# Designing a minibinder against a CheW-like protein

The target is a CheW-like domain-containing protein from Gemmatimonadota.

Target sequence: MSDARVVRLLVFRVGQLVCAAEADRVREILPRLAPTRIPGAPPVVAGLMNVRGTLVTVVEGWRALRQPPPPAEAGEGAGGSGTTVLLEVDGGKKVLGFTVDEVVDLLSVGGEALERRQALPGIDPTLVRAVGRRAGQLFVVLDTDALLTPILSS

Starting binder sequence: SIREAAREALELILQYGYPFFDEVMELLDEVFGGGGYTLEQLERFRRALDRIMEENRDQFESEEEFRQYRELFEQLYEILRSEIEEAESQ

Predicted complex (target, then binder):
Amino acid sequence: MSDARVVRLLVFRVGQLVCAAEADRVREILPRLAPTRIPGAPPVVAGLMNVRGTLVTVVEGWRALRQPPPPAEAGEGAGGSGTTVLLEVDGGKKVLGFTVDEVVDLLSVGGEALERRQALPGIDPTLVRAVGRRAGQLFVVLDTDALLTPILSS
Amino acid sequence: SIREAAREALELILQYGYPFFDEVMELLDEVFGGGGYTLEQLERFRRALDRIMEENRDQFESEEEFRQYRELFEQLYEILRSEIEEAESQ
Repeated sequence: MSDARVVRLLVFRVGQLVCAAEADRVREILPRLAPTRIPGAPPVVAGLMNVRGTLVTVVEGWRALRQPPPPAEAGEGAGGSGTTVLLEVDGGKKVLGFTVDEVVDLLSVGGEALERRQALPGIDPTLVRAVGRRAGQLFVVLDTDALLTPILSS
Repeated sequence: SIREAAREALELILQYGYPFFDEVMELLDEVFGGGGYTLEQLERFRRALDRIMEENRDQFESEEEFRQYRELFEQLYEILRSEIEEAESQ
């Protein structure tokens, strides 16, 4: 019989894309802070951020997911400050900062409600672990371990 | 751990950096590869890195780029120094 385990998901938005990560992989949620740039790094690497004495590599979520940039505060009005989600990657051995436009929800779903490995238009399929629906809206469960590949390979 | 995160940050900086930073990799293993490190070891690493940067100053794109690297390495140094001081206070 199928295992009806509940999967807890942090749901967030990056550009026009509604995404999720397993809550067990989320270490912390922080306001967006300006990381220190690394000379020579590709734009998807926002830089390094000091989190209570630990240096964390920060990835620009909109660049990694090929989404429109978040609105500039000065040019877009009193919009939201972004959020940096600290994600456990590499089997829990590393922590990566991942910037998102907003955190939307904490959702619990049965594991069988998620469809694995779907190709979606405009999304790198290597970043997709599964797809789910929330009130009729698709969301993409990100493969957090795959986020390291753009940093290490680019 | 703070030490492992600092090593990973340094490796990332070196990955995107100049080939002359490759000389630092063996020193990295000497300071970060053992069970612990001392302020003396950390200072020796800092001096070696400073020397490598000064010896290759003319290879940087600009003085601004040189200062950006120096700022990053200073942040790493201060984090590691604070870790040693915290450990010694326990």

Every structure and effect reported here comes from computational prediction, not from measurement.

## Helix 1 and the loop after it

Trial 1 changes the binder's A to V at position 5 and E to Q at position 8, and the modelled interface deteriorates. Both helix 1 residues originally just graze the target. V5 now rests against target V56 and V95, and Q8 against target K94, while binder I79 slips from target L55 to T54. Losing that hydrophobic contact may outweigh the gains. The starting design remains the running best.

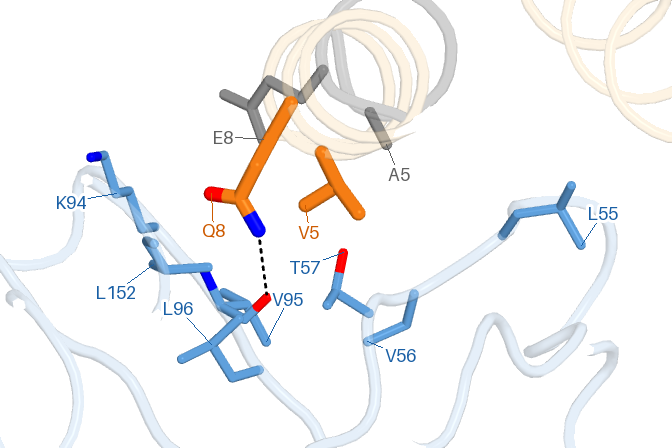
A to V at position 5 and E to Q at position 8, with old side chains gray, new ones orange and target residues, including V56, K94 and V95, blue. Each close-up shows one of several predicted models, with close polar atoms joined by dashes; the text counts only contacts that most of the models share.

Trial 2, A to N at position 9 with Y to F at position 16, comes out far behind in the prediction. Binder A9 lies against target L48 and L55, while Y16, in the following loop, covers target G40, A41 and P42 and hydrogen bonds to the backbone of target I151. The variant cannot be placed reliably. Phenylalanine lacks tyrosine's hydroxyl, which may matter, but either replacement could be responsible.

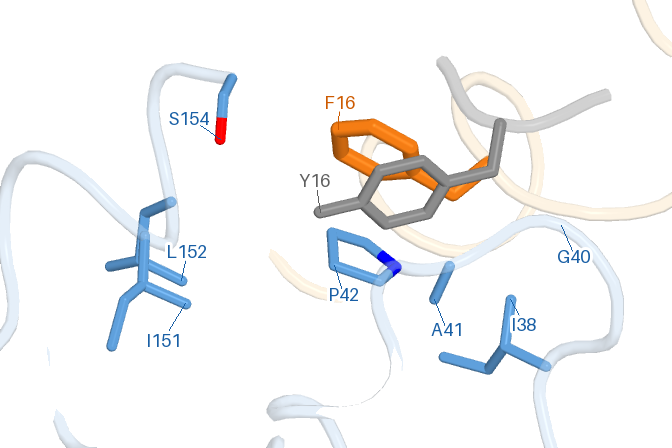
Y to F at position 16, with target G40, A41, P42 and I151.

## The target strands around L48 and L55

In trial 3, Q to M at position 75 and S to D at position 82 are predicted to stabilize the complex. On helix 4, Q75 only brushes target T36, whereas M75 reaches target L48 and L55; binder Q68 also gains contact with target P39. Position 82 has no lasting contact in either form, so the likelier cause is a flexible, nonpolar methionine meeting two leucines. Both replacements enter the running best.

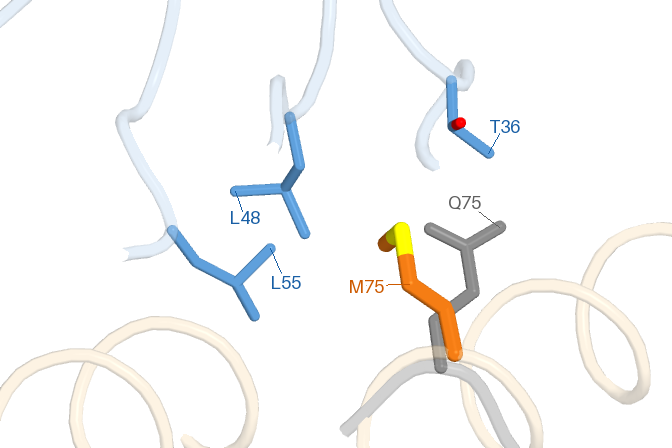
Q to M at position 75, with target T36, L48 and L55.

Trial 4 makes three replacements in helix 1: E to R at position 4, A to Q at position 9 and Q to R at position 15. The modelled interface improves, and all three are kept. Q9 retains alanine's contact with target L55 and adds a hydrogen bond to its backbone. R15 bonds to the backbone of target L152, where Q15 merely skimmed S153. Position 4 stays clear of the target.

Binder L12 and I13 also shift their packing toward target L55, and binder I2 leaves target G53. Long polar side chains reaching the target's backbone plausibly explain the gain, though no single replacement can be credited.

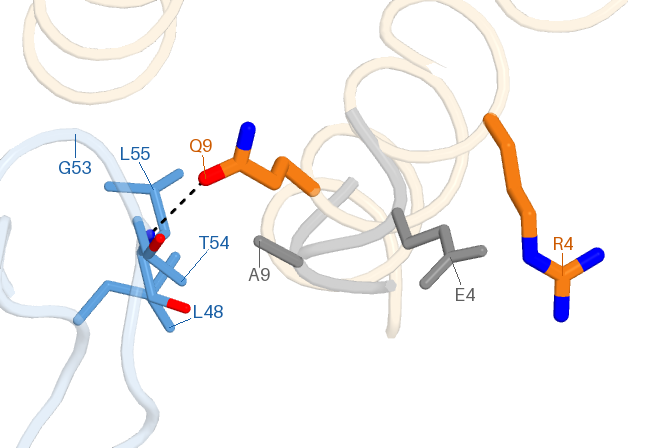
A to Q at position 9 and E to R at position 4, with target L48, G53, T54 and L55.

Trial 5 pairs Y to V at position 69 with M to E at position 75 and is expected to hurt badly. In the running best, Y69 leans on target P39, and M75 now spans target T36, M49, N50 and L55. The variant has no dependable placement. Valine may be too short to reach the proline, and glutamate would bring a charge into a partly hydrophobic patch.

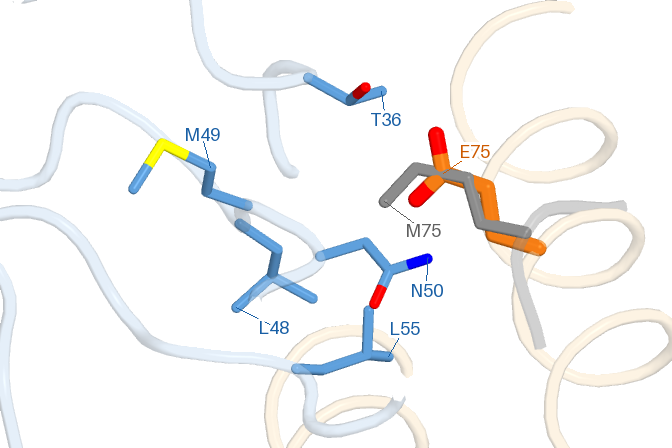
M to E at position 75, overlaid on the earlier pose, with target T36, M49, N50 and L55.

## The binder's loops

Trial 6, F to G at position 20 with Y to M at position 37, leaves the prediction about level. Neither binder loop position holds a contact with the target, before or after, which may explain the tolerance. Binder Y69 gains a hydrogen bond to the backbone of target P39 without evident benefit, and the replacements are not kept.

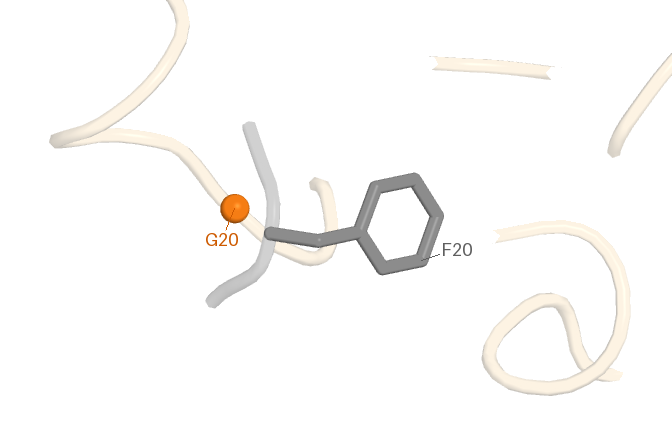
F to G at position 20, with no target residue near enough to draw.

With Y to S at position 16 and E to D at position 40, trial 7 is predicted to destabilize the complex severely. Binder Y16 lies across target I38, G40, A41 and P42, while binder E40, in helix 3, has no regular partner. The variant finds no convincing position. Loss of the ring is the natural suspect, since serine cannot cover as much of the target loop, but it is not tested alone.

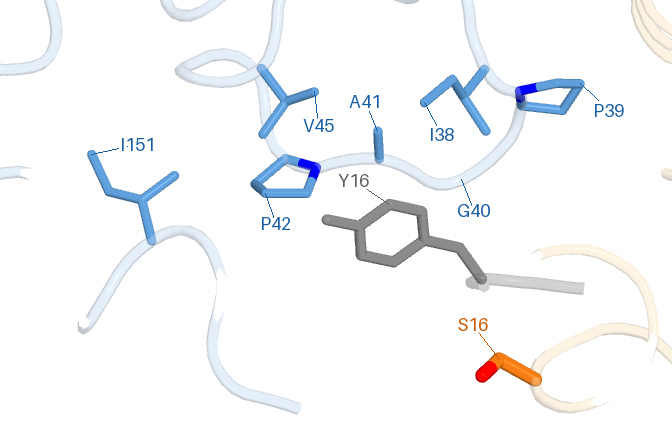
Y to S at position 16, overlaid on the earlier pose, with target I38, G40, A41 and P42.

## The contact faces of helices 4 and 1

Trial 8 changes E to K at position 65, E to I at position 71 and E to D at position 83, and falls far behind in the prediction. Along helix 4, E65 meets target P39, E71 meets target T36 and E83 hardly reaches target G53. The variant's placement is uncertain. Lysine might be repelled by target R37 in the same loop, and isoleucine offers threonine no polar partner, but these effects cannot be separated.

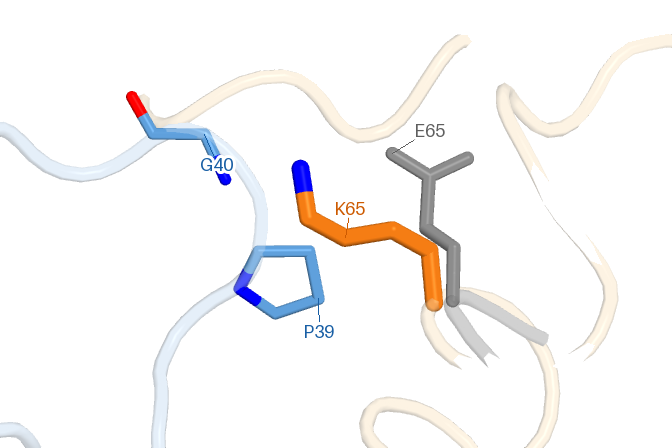
E to K at position 65, overlaid on the earlier pose, with target P39 and G40.

Trial 9 combines L to Y at position 12, Y to F at position 69 and I to A at position 79. The modelled interface deteriorates sharply. Binder L12 normally fits against target L48 and L55, Y69 against P39, and I79 against N50, G53 and L55. No trustworthy arrangement emerges for the variant, so crowding at 12, a missing hydroxyl at 69 and lost packing at 79 are all possible causes.

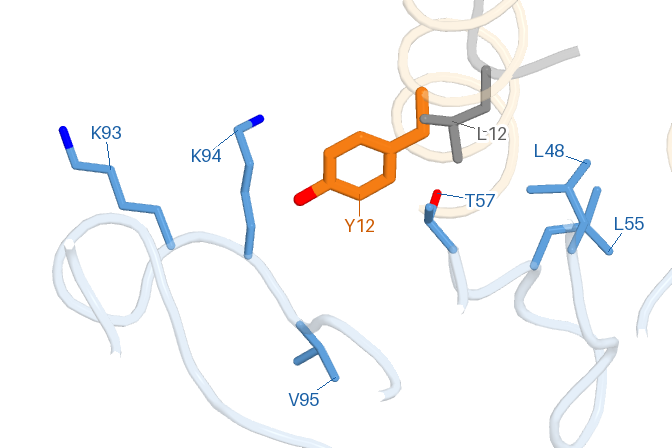
L to Y at position 12, with target L48, L55 and T57.

In trial 10, L to R at position 12 and I to M at position 13 are expected to hurt greatly. R12 trades leucine's packing for a hydrogen bond to the backbone of target L55, and binder Q9 loses its own bond there. M13 touches target L48 instead of L55, while binder L72 and M75 lose target L48 and N50, respectively. The new bond seems poor compensation for disturbing a hydrophobic cluster.

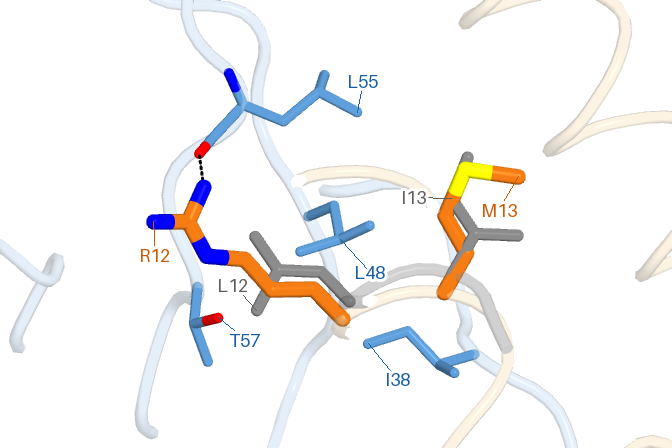
L to R at position 12 and I to M at position 13, with target I38, L48, L55 and T57.

## The target loop from T36 to P42

Trial 11, Q to E at position 68 with E to R at position 71, makes little predicted difference. E68 keeps glutamine's contact with target P39 and adds a salt bridge to target R37, but R71 largely gives up the contact with target T36. A gain and a loss may cancel here. The running best is unchanged.

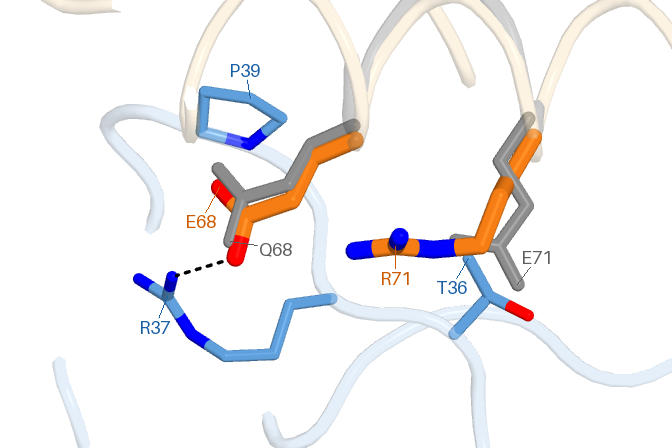
Q to E at position 68 and E to R at position 71, with target T36, R37 and P39.

Trial 12 changes R to S at position 15 and Q to F at position 68, and comes out behind in the prediction. The short serine loses the backbone bond to target L152, while F68 spreads beyond target P39 onto T36, I38 and L48. The binder shifts: Q9 bonds to target T57 and the V95 backbone, but L12 leaves both target leucines and I13 leaves L55. The new contacts apparently do not repay those lost.

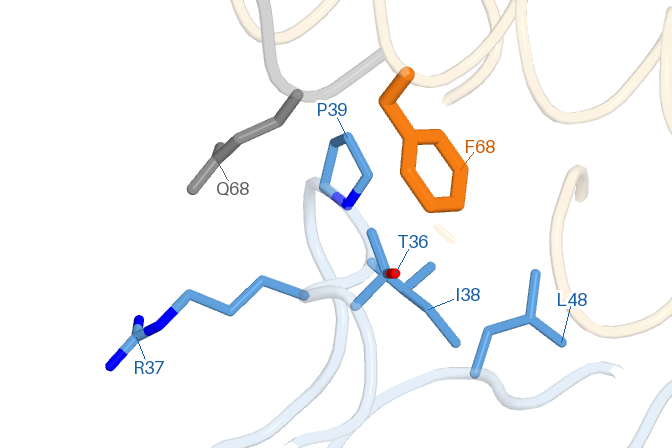
Q to F at position 68, with target T36, I38, P39 and L48.

In trial 13, Q to I at position 9 and Y to S at position 16 are predicted to destabilize the complex strongly. The variant's position on the target is unresolved. An isoleucine side chain cannot make Q9's hydrogen bond to target L55, and serine again removes the ring from the target loop. The resemblance to trial 7 strengthens the case for Y16.

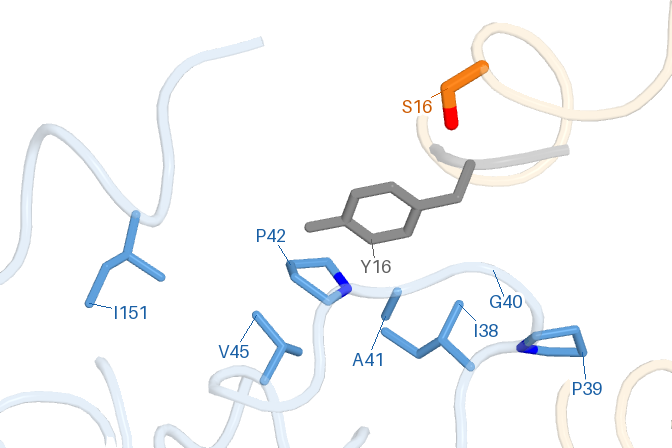
Y to S at position 16, overlaid on the earlier pose, with the target loop from I38 to P42.

## The target surface from L48 to T57

Trial 14 introduces Q to R at position 68 and I to L at position 79, and the modelled interface deteriorates markedly. R68 still touches target P39 but brings a positive charge close to target R37. L79 meets the same target residues as isoleucine, although binder M75 loses target N50. Repulsion is a plausible cause, and leucine's different branching may contribute.

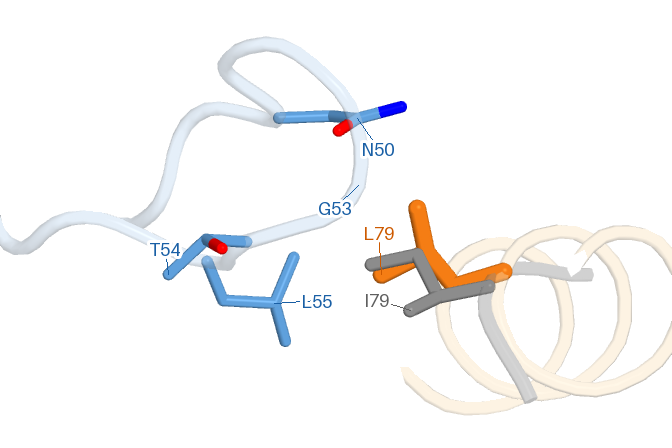
I to L at position 79, with target N50, G53, T54 and L55.

L to F at position 12 and E to D at position 71 put trial 15 far behind in the prediction. F12 keeps target L48 but exchanges L55 for T57, and binder Q9 loses its backbone bond. The shorter D71 scarcely reaches target T36, though binder M75 gains target L48. Three larger residues at position 12 have now fared poorly, always alongside other replacements, which suggests limited room there.

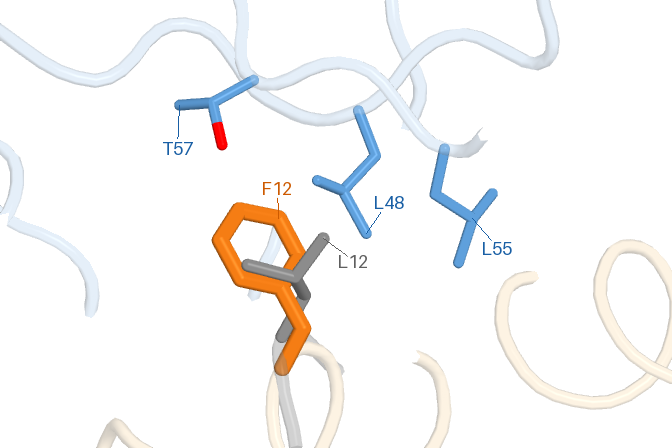
L to F at position 12, with target L48, L55 and T57.

## Around target R37 and I38

Trial 16 changes E to D at position 65 and Q to D at position 68, and is expected to help. Both aspartates keep the contact with target P39 and form salt bridges to target R37. Binder E64 joins them at that arginine, and E71 gains a hydrogen bond to target T36 as M75 lets go of it. A cluster of negative charges probably suits this positive side chain. The variant becomes the running best.

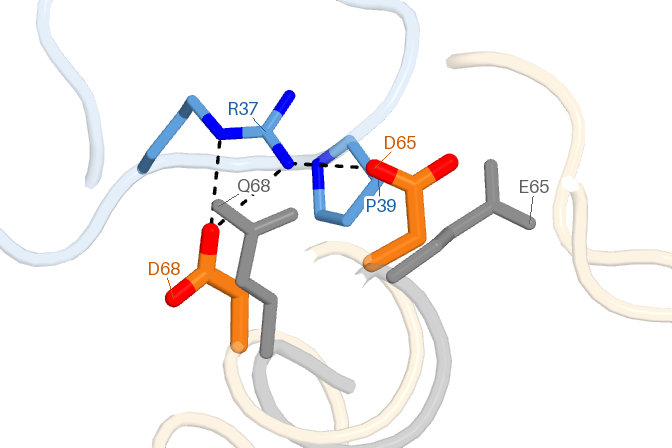
E to D at position 65 and Q to D at position 68, with target R37 and P39.

In trial 17, Y to F at position 16 and L to Y at position 72 are predicted to destabilize the complex severely. Binder Y16 covers the target loop, and L72 nestles among target T36, I38 and L48; the variant cannot be positioned with confidence. Tyrosine may be too bulky at 72, or the hydroxyl at 16 may matter, although it shows no hydrogen bond to the target in the running best.

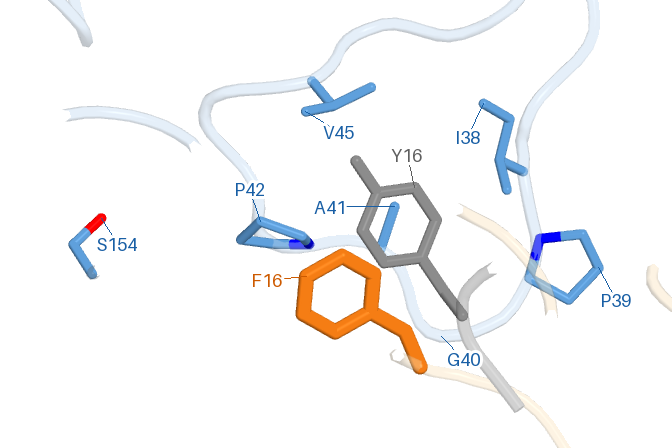
Y to F at position 16, with target I38, G40, A41 and P42.

## The interface as a whole

The best design overall comes from trial 16 and is far ahead of the start in the prediction, with a confidently modelled interface. It carries the replacements from trials 3, 4 and 16: R4, Q9, R15, D65, D68, M75 and D82.

Final binder sequence: SIRRAAREQLELILRYGYPFFDEVMELLDEVFGGGGYTLEQLERFRRALDRIMEENRDQFESEEDFRDYRELFEMLYEILRDEIEEAESQ

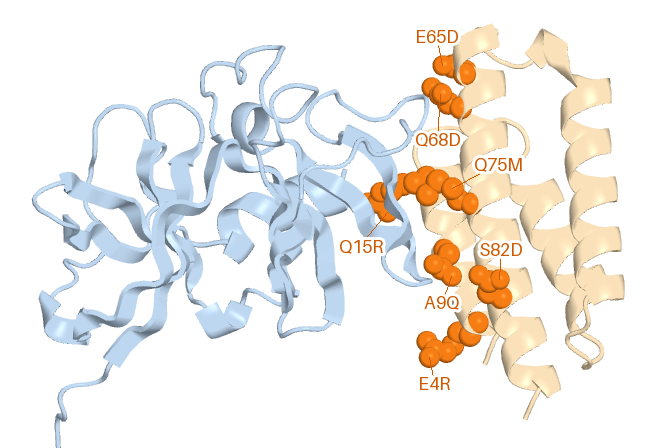
The final complex, with the target pale blue, the binder pale orange and side chains that differ from the start as orange spheres.

The predictions favor a binder that covers the target surface around L48 and L55 with medium-sized nonpolar side chains: L12, I13, L72, M75 and I79. Beside these, they favor long hydrogen-bonding residues, Q9 and R15, that reach the target backbone at L55 and L152. Along the target loop from T36 to P42, the preferred pattern is tyrosine at binder positions 16 and 69, glutamate at 71 beside target T36, and acidic residues at 64, 65 and 68 around target R37.

Because replacements always come in groups, the cautions for individual positions are inferences. The predictions argue against larger residues at binder positions 12 and 72, giving up tyrosine at 16 or 69, shortening 15 or 79, a charge at 75, and positive charges at 65 or 68 near target R37.